Design review of a minibinder against a Rieske domain-containing protein

The target is a Rieske domain-containing protein from Chloroflexota.

Target sequence: MSATKVWVRICALEELPVGRAVNVHINNQRLVIGRCGERAYVTQGYCTHMLYALKDAKIADCTITCNLHGAQFDLRDGSVQAWVTPITDEIRERKPLRVYETEVRDGIVYLAWNAESAEKVRVRLS

Starting binder: QLTVRAPRARALRYFRRQLGPAARLRDDGSTEVAGRVRRMPMAVRDGVVTFLFESDMPDAARELVRQLRRV

The predicted pose of the binder on its target:
């Protein structure tokens, strides 16, 4: 039994709300998915500052904003666009979000995942 | 529900690392920085802070354990 890269169907792009992140569960792991134009991006489900859940975080201009302290990340690569306020010297490490590989094919969002087969990967939006 | 527990003193060092040296921890589970109070998903009782995570966030809980060890 071996894991390999498989493409997992998530949803139609049109199913994703504009302007906010939605939970996507891949098996038992909670990630978030956000729409930006004709693309969709999947990242880790929590903010890197203090581990706050990113469900329903606002998205504007491909930037997701954590609701707790206002850290902002580029959905395309996870890079920090703005850090928390107030900024202090003790908050030196500005960690990007982990971003997962996605493709849109004929209006359907696919996620690259390591699994035995795509049919064995459970997907749920919430 | 997942929980991570730490002594109040360690939790306070963590908050000061993440929010600055003026951060305060309130007994109602809030942090306070420069007069701004923010509710956190945690409980404070008997000198222990219990951080709360939804059951589908074990990776976040594990990461908090790692971060608490460093303070």
């Amino acid at each position: 039994m071996s894991a390999t890269k498989v493409w997992v169907r998530i949803c139609a792009l049109e199913e994703l709300p504009v302007g906010r992140a939605v939970n996507v569960h891949i098996n038992n792991q909670r990630l978030v998915i956000g729409r930006c134009g004709e693309r969709a991006y999947v990242t880790q489900g929590y903010c890197t500052h203090m581990l706050y859940a990113l469900k329903d975080a606002k998205i504007a201009d491909c930037t997701i904003t954590c609701n707790l302290h206002g850290a902002q990340f580029d959905l395309r690569d996870g890079s920090v666009q703005a850090w928390v306020t107030p900024i202090t010297d003790e908050i030196r490490e500005r960690k990007p979000l982990r971003v997962y590989e996605t493709e849109v094919r004929d209006g359907i969002v696919y996620l690259a995942w390591n699994a035995e087969s795509a049919e064995k990967v459970r997907v749920r939006l919430s | 529900q997942l929980t991570v527990r730490a002594p109040r003193a360690r939790a306070l060092r963590y908050f000061r690392r993440q929010l600055g040296p003026a951060a305060r921890l309130r007994d109602d589970g809030s942090t306070e920085v420069a007069g701004r109070v923010r509710r956190m998903p945690m409980a404070v009782r008997d000198g222990v802070v219990t951080f709360l995570f939804e059951s589908d966030m074990p990776d976040a809980a594990r990461e908090l354990v790692r971060q608490l060890r460093r303070v």

Every effect reported here rests on a computed assessment of a predicted structure, and neither structures nor outcomes are measured.

Step 1 introduces E54L and R70N, and predicted binding falls sharply. The binder's loop residue E54 forms a salt bridge with target R30, while R70, in helix 2, has no steady contact. The variant cannot be placed reliably on the target. Leucine cannot pair with arginine's charge, which makes E54L the likelier cause. The starting design remains the reference, the best design so far.

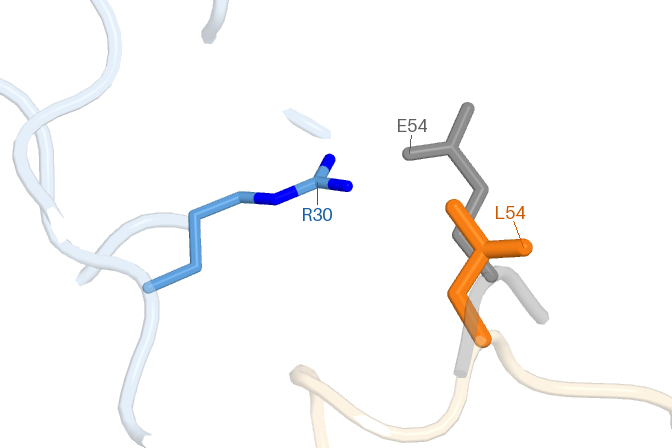
E54L beside target R30, with the old side chain gray, the new one orange and target residues blue. The close-ups each come from a single predicted structure, whose polar contacts are dashed; the discussion ignores those that don't recur across predictions.

Given M40F and P58R in step 2, the binder is predicted to bind better. At loop position 40, phenylalanine lies against target M50 and L68, as methionine did, and its rigid ring may fill that nonpolar site more fully. Position 58, in helix 2, has no steady contact before or after, though replacing proline could affect the backbone. The credit cannot be divided, and both mutations enter the reference.

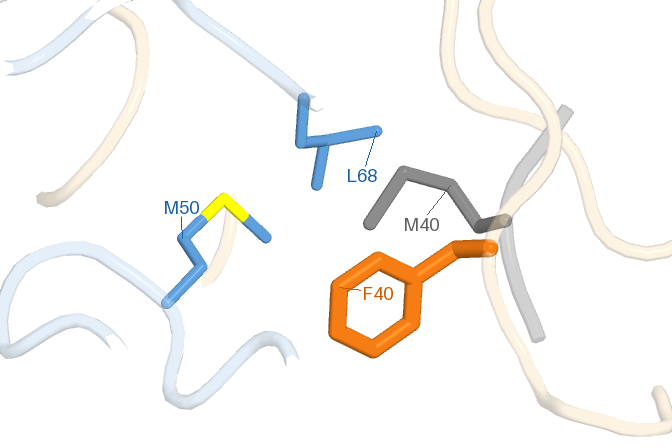
M40F with target M50 and L68.

With F53V and M57Y in step 3, the predicted association deteriorates greatly. In the reference, binder F53 in strand 6 only grazes target L51, and M57 in the following loop rests against target R30 and A53. The variant has no dependable bound position. A smaller side chain at 53 may weaken the fold, or tyrosine may be too bulky at 57. Neither is kept.

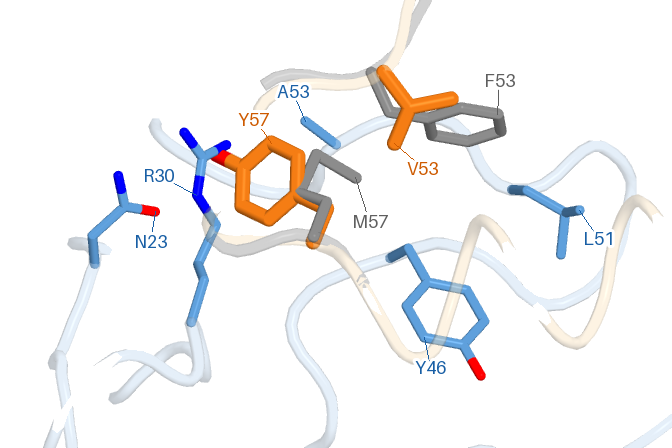
M57Y and F53V laid onto the earlier design's pose, with target N23, R30, Y46, L51 and A53.

Step 4 combines T31Y, L52Y and M57E, and predicted binding stays about level. Binder Y31, in strand 3, makes a hydrogen bond to target H69 that threonine did not, while position 52 in strand 6 stays out of contact. E57 gives up target A53 and forms a salt bridge with R30, as binder E54 loses its own. Gains and losses may cancel, and the reference is unchanged.

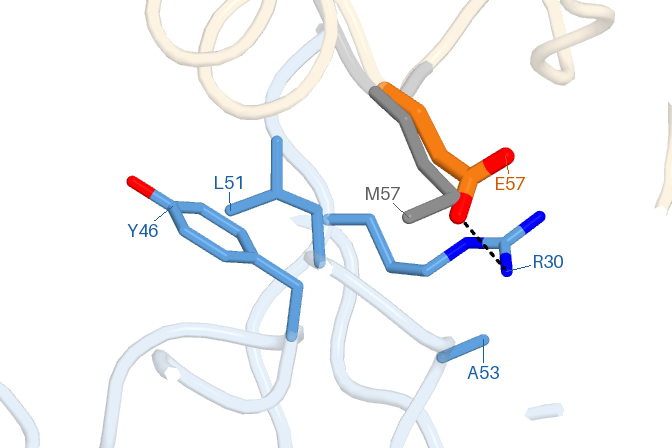
M57E with target R30, Y46, L51 and A53.

If the binder takes T31Y and R38Y, as in step 5, it is expected to bind better. Y31 again forms a hydrogen bond with target H69 and now also leans against it. In strand 4, R38 touched target L68 and H69 and made a hydrogen bond to the L68 backbone; Y38 gives up that bond but stays against H69. Surrounding the histidine with aromatic rings plausibly outweighs the loss. Both mutations are carried forward.

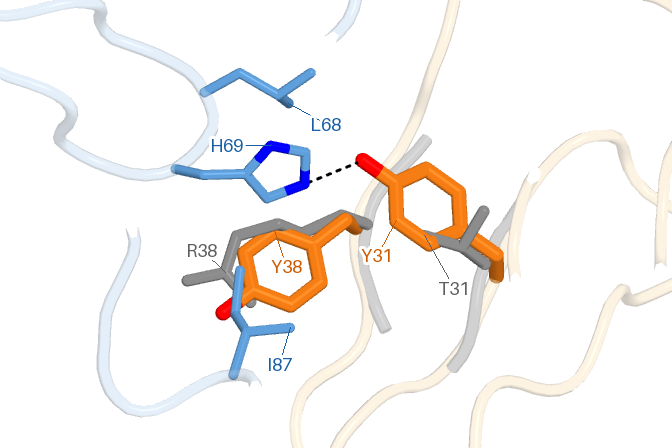
R38Y and T31Y with target L68, H69 and I87.

With L12E, F15L and A43E in step 6, the modelled association improves. Binder position 15, in helix 1, touches target M50 as either phenylalanine or leucine, and neighbouring Y14 gains contact with M50. Positions 12, in the same helix, and 43, in strand 5, have no steady contact before or after. Leucine may let the helix settle better around M50, although the glutamates could help indirectly. All three join the reference.

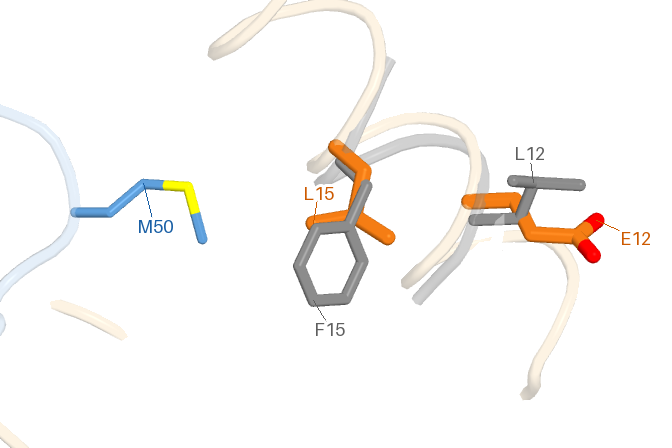
F15L and L12E with target M50.

Step 7 introduces E54Q and A60Q, and predicted binding moves steeply downward. In the reference, E54 pairs with target R30, and A60 in helix 2 sits against target Y46. The variant finds no reliable placement. Glutamine keeps the size of E54 without its charge, so the result agrees with step 1, but a longer side chain at 60 could also crowd Y46. Both are dropped.

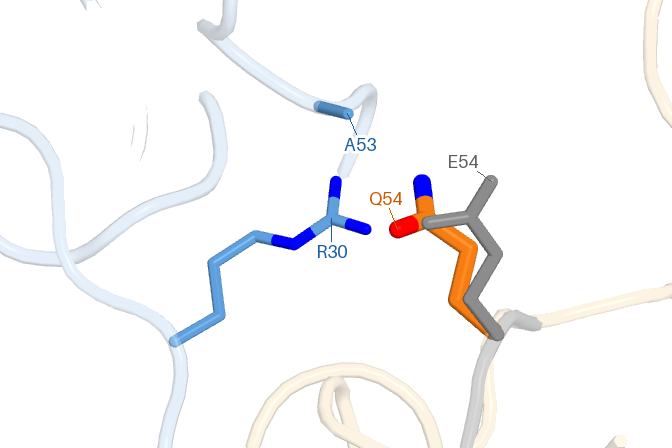
E54Q laid onto the earlier design's pose, with target R30 and A53.

Given V33T and F40W in step 8, the binder is predicted to bind worse. In strand 3, valine touches target I87, which the more polar threonine only brushes. F40, by now against target M50 and Y52, becomes a tryptophan that touches Y52 and L68 and makes a hydrogen bond to the M50 backbone. Binder Y14 loses M50 and P41 loses Y52, suggesting that the larger ring displaces its neighbours. The reference stands.

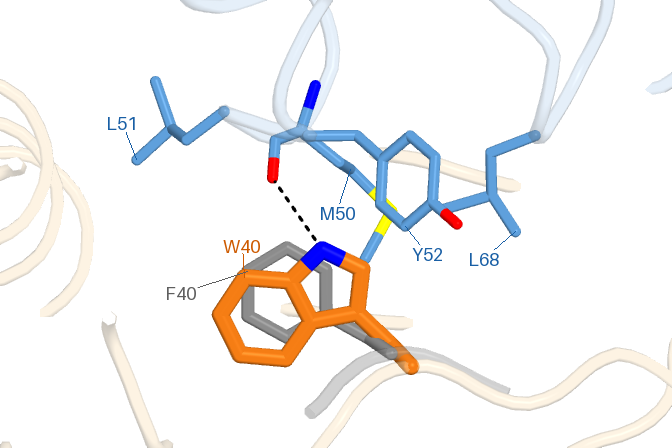
F40W with target M50, L51, Y52 and L68.

With Y31F, F40A and M57Q in step 9, the association is predicted to weaken greatly. F31 still touches target H69 but lacks the hydroxyl for a hydrogen bond. A40 reaches neither target M50 nor Y52, and Q57 keeps R30 but loses A53. Binder R17 gains a salt bridge with target E93, evidently too little to offset losses spread across the interface. None is retained.

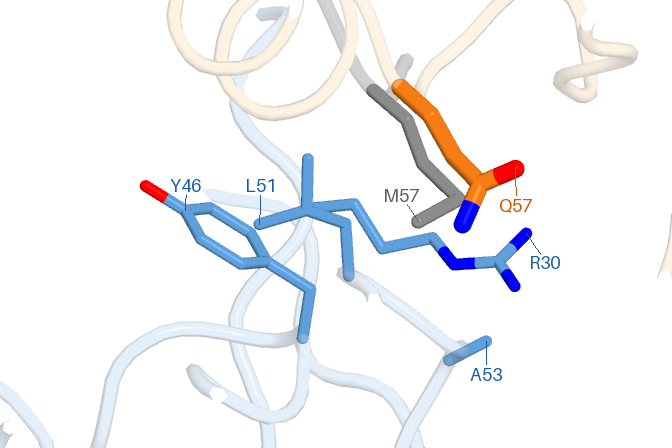
M57Q with target R30, Y46, L51 and A53.

Step 10 pairs Y31F with A34Y, and predicted binding drops a long way. The hydrogen bond from position 31 to target H69 disappears again. Loop position 34, previously out of contact, now reaches target P86, while binder Y14 loses M50 and F40 loses Y52. The hydroxyl of Y31 probably matters, though the new tyrosine may also shift the binder. Neither mutation is kept.

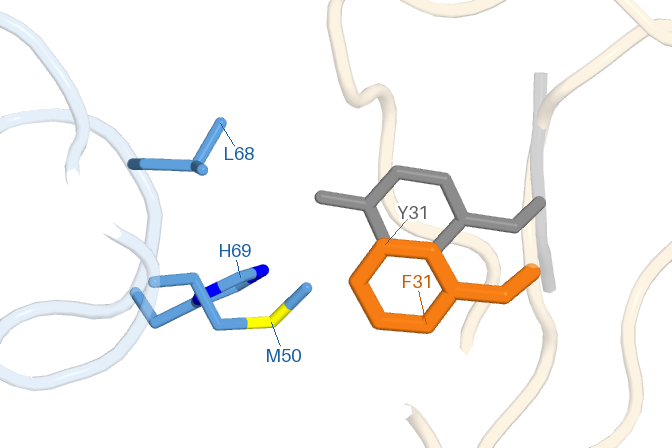
Y31F with target M50, L68 and H69.

If the binder receives L15Y, F53M and L64Q, as in step 11, it is expected to bind much worse. The direct contacts persist: Y15 touches target M50, M53 grazes target L51, and Q64 in helix 2 touches L51. Elsewhere, binder L19 loses H49 and P41 loses Y52. Polar groups at 15 and 64 may suit their nonpolar partners poorly, but the contacts alone do not explain so large a drop. The reference stays.

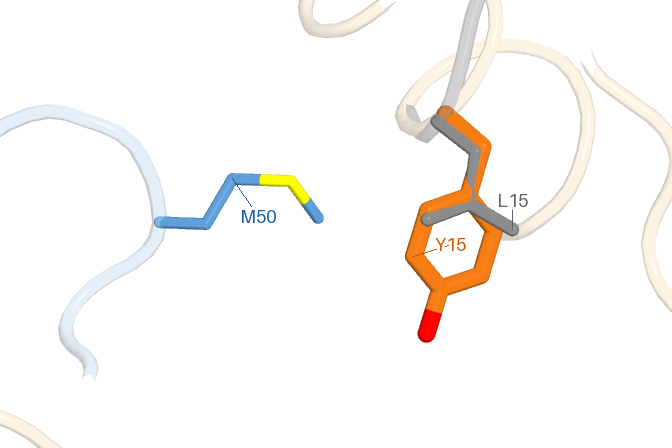
L15Y with target M50.

With A60G and L64Q in step 12, the computed association deteriorates. Glycine lacks the methyl group that rested on target Y46 and only skims Y46 and L51; it also tends to destabilize helices. Q64 still meets target L51, but sets an amide against a hydrocarbon side chain. Either could account for the decline, and both are discarded.

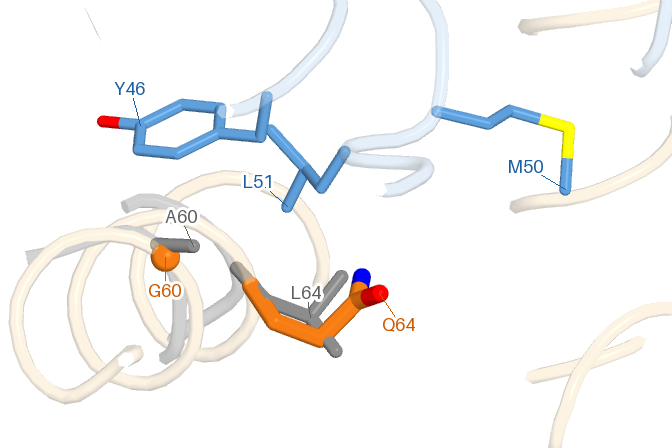
A60G and L64Q with target Y46, M50 and L51.

Step 13 introduces R36N and M57Q, and predicted binding turns sharply downward. Position 36, in strand 4, has no steady contact in either form. Q57 keeps target R30 and loses A53, as in step 9, while binder Y14 loses M50 and Y38 loses I87. Methionine's nonpolar contact with A53 seems useful. Glutamate also lost it in step 4, but there a salt bridge and Y31 may have compensated. Neither mutation goes forward.

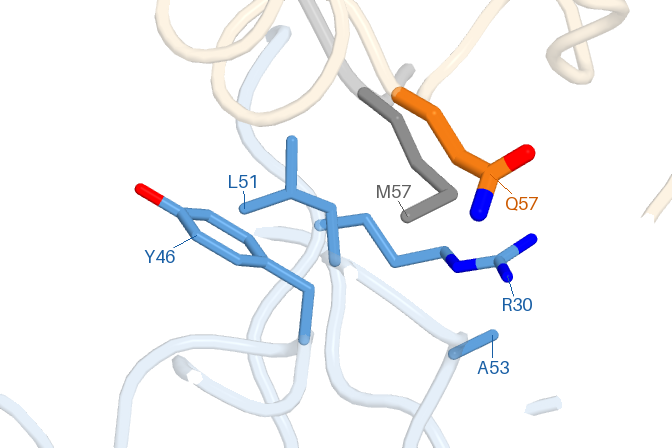
M57Q with target R30, Y46, L51 and A53.

Given L19K, F40I and M57S in step 14, the binder is expected to bind far worse. In the reference, L19 in helix 1 nestles against target H49, M50 and H69, F40 covers M50 and Y52, and M57 meets R30 and A53. No trustworthy complex is predicted for the variant. Putting a charge at 19 while shrinking 40 and 57 plausibly removes too much nonpolar contact. All are dropped.

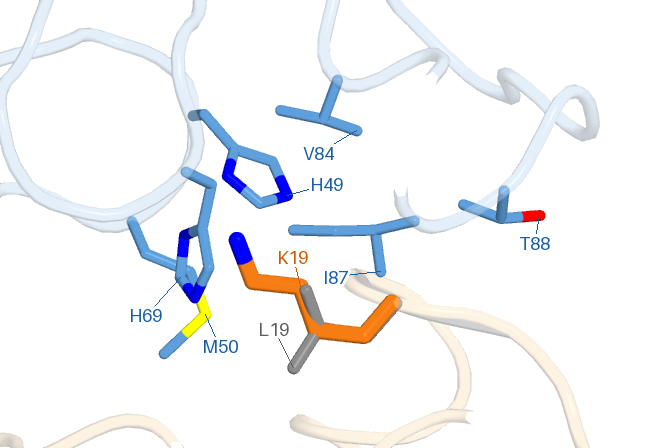
L19K laid onto the earlier design's pose, with target H49, M50, H69, V84, I87 and T88.

With L19F and Q67H in step 15, the predicted association declines steeply. F19 touches the same target residues as leucine, H49, M50 and H69, and position 67 in helix 2 only grazes target L51 either way. Binder Y38 loses I87 and V33 gains P86. The ring may be too large for the site, although these modest shifts leave the size of the loss unexplained. The reference is unchanged.

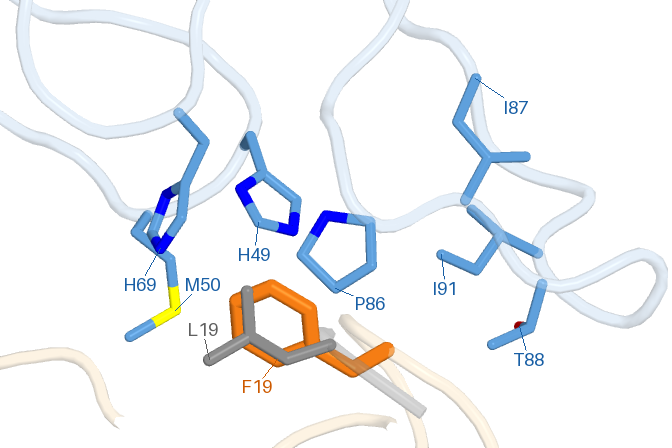
L19F with target H49, M50, H69, P86, I87, T88 and I91.

Step 16 introduces Y14H and R17Q, both in helix 1, and predicted binding goes down. H14 loses tyrosine's contact with target M50, and Q17 gives up target R92 for a faint touch on I91. Binder Q18 also loses a hydrogen bond to the backbone of target H49. The shorter side chains may hold this helix less firmly, and neither is kept.

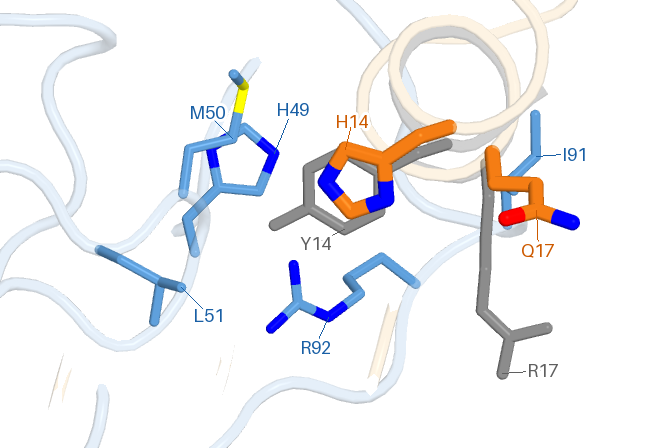
Y14H and R17Q with target H49, M50, L51, I91 and R92.

The best design is the one from step 6, carrying L12E, F15L, T31Y, R38Y, M40F, A43E and P58R. Its interface is modelled with confidence, and it is predicted to bind far better than the start.

Final binder: QLTVRAPRARAERYLRRQLGPAARLRDDGSYEVAGRVYRFPMEVRDGVVTFLFESDMRDAARELVRQLRRV

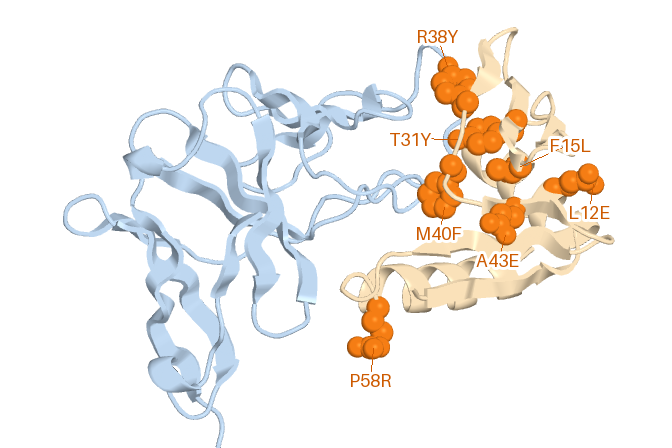
The whole final complex, with the target pale blue, the binder pale orange and the side chains that differ from the start as orange spheres.

The predictions favor closely fitted nonpolar side chains around the target's H49 to Y52 loop. Binder Y14, L15, L19 and F40 surround target M50, Q18 forms hydrogen bonds with H49, and L64 covers L51. At target H69 they favor tyrosines at binder positions 31 and 38, with the hydroxyl at 31 available for a hydrogen bond. Target R30 is best served by the acidic binder residues E54 and D56, with M57 alongside reaching A53. Binder A60 suits target Y46, and V33 suits I87.

Because every step combines mutations, advice on single positions remains an inference. The predictions argue against removing the charge at 54 or the hydroxyl at 31, enlarging or charging 19, replacing the ring at 40 with tryptophan or a smaller side chain, and putting glutamine at 57 or 64. An added contact is worth little here if neighbouring residues lose theirs.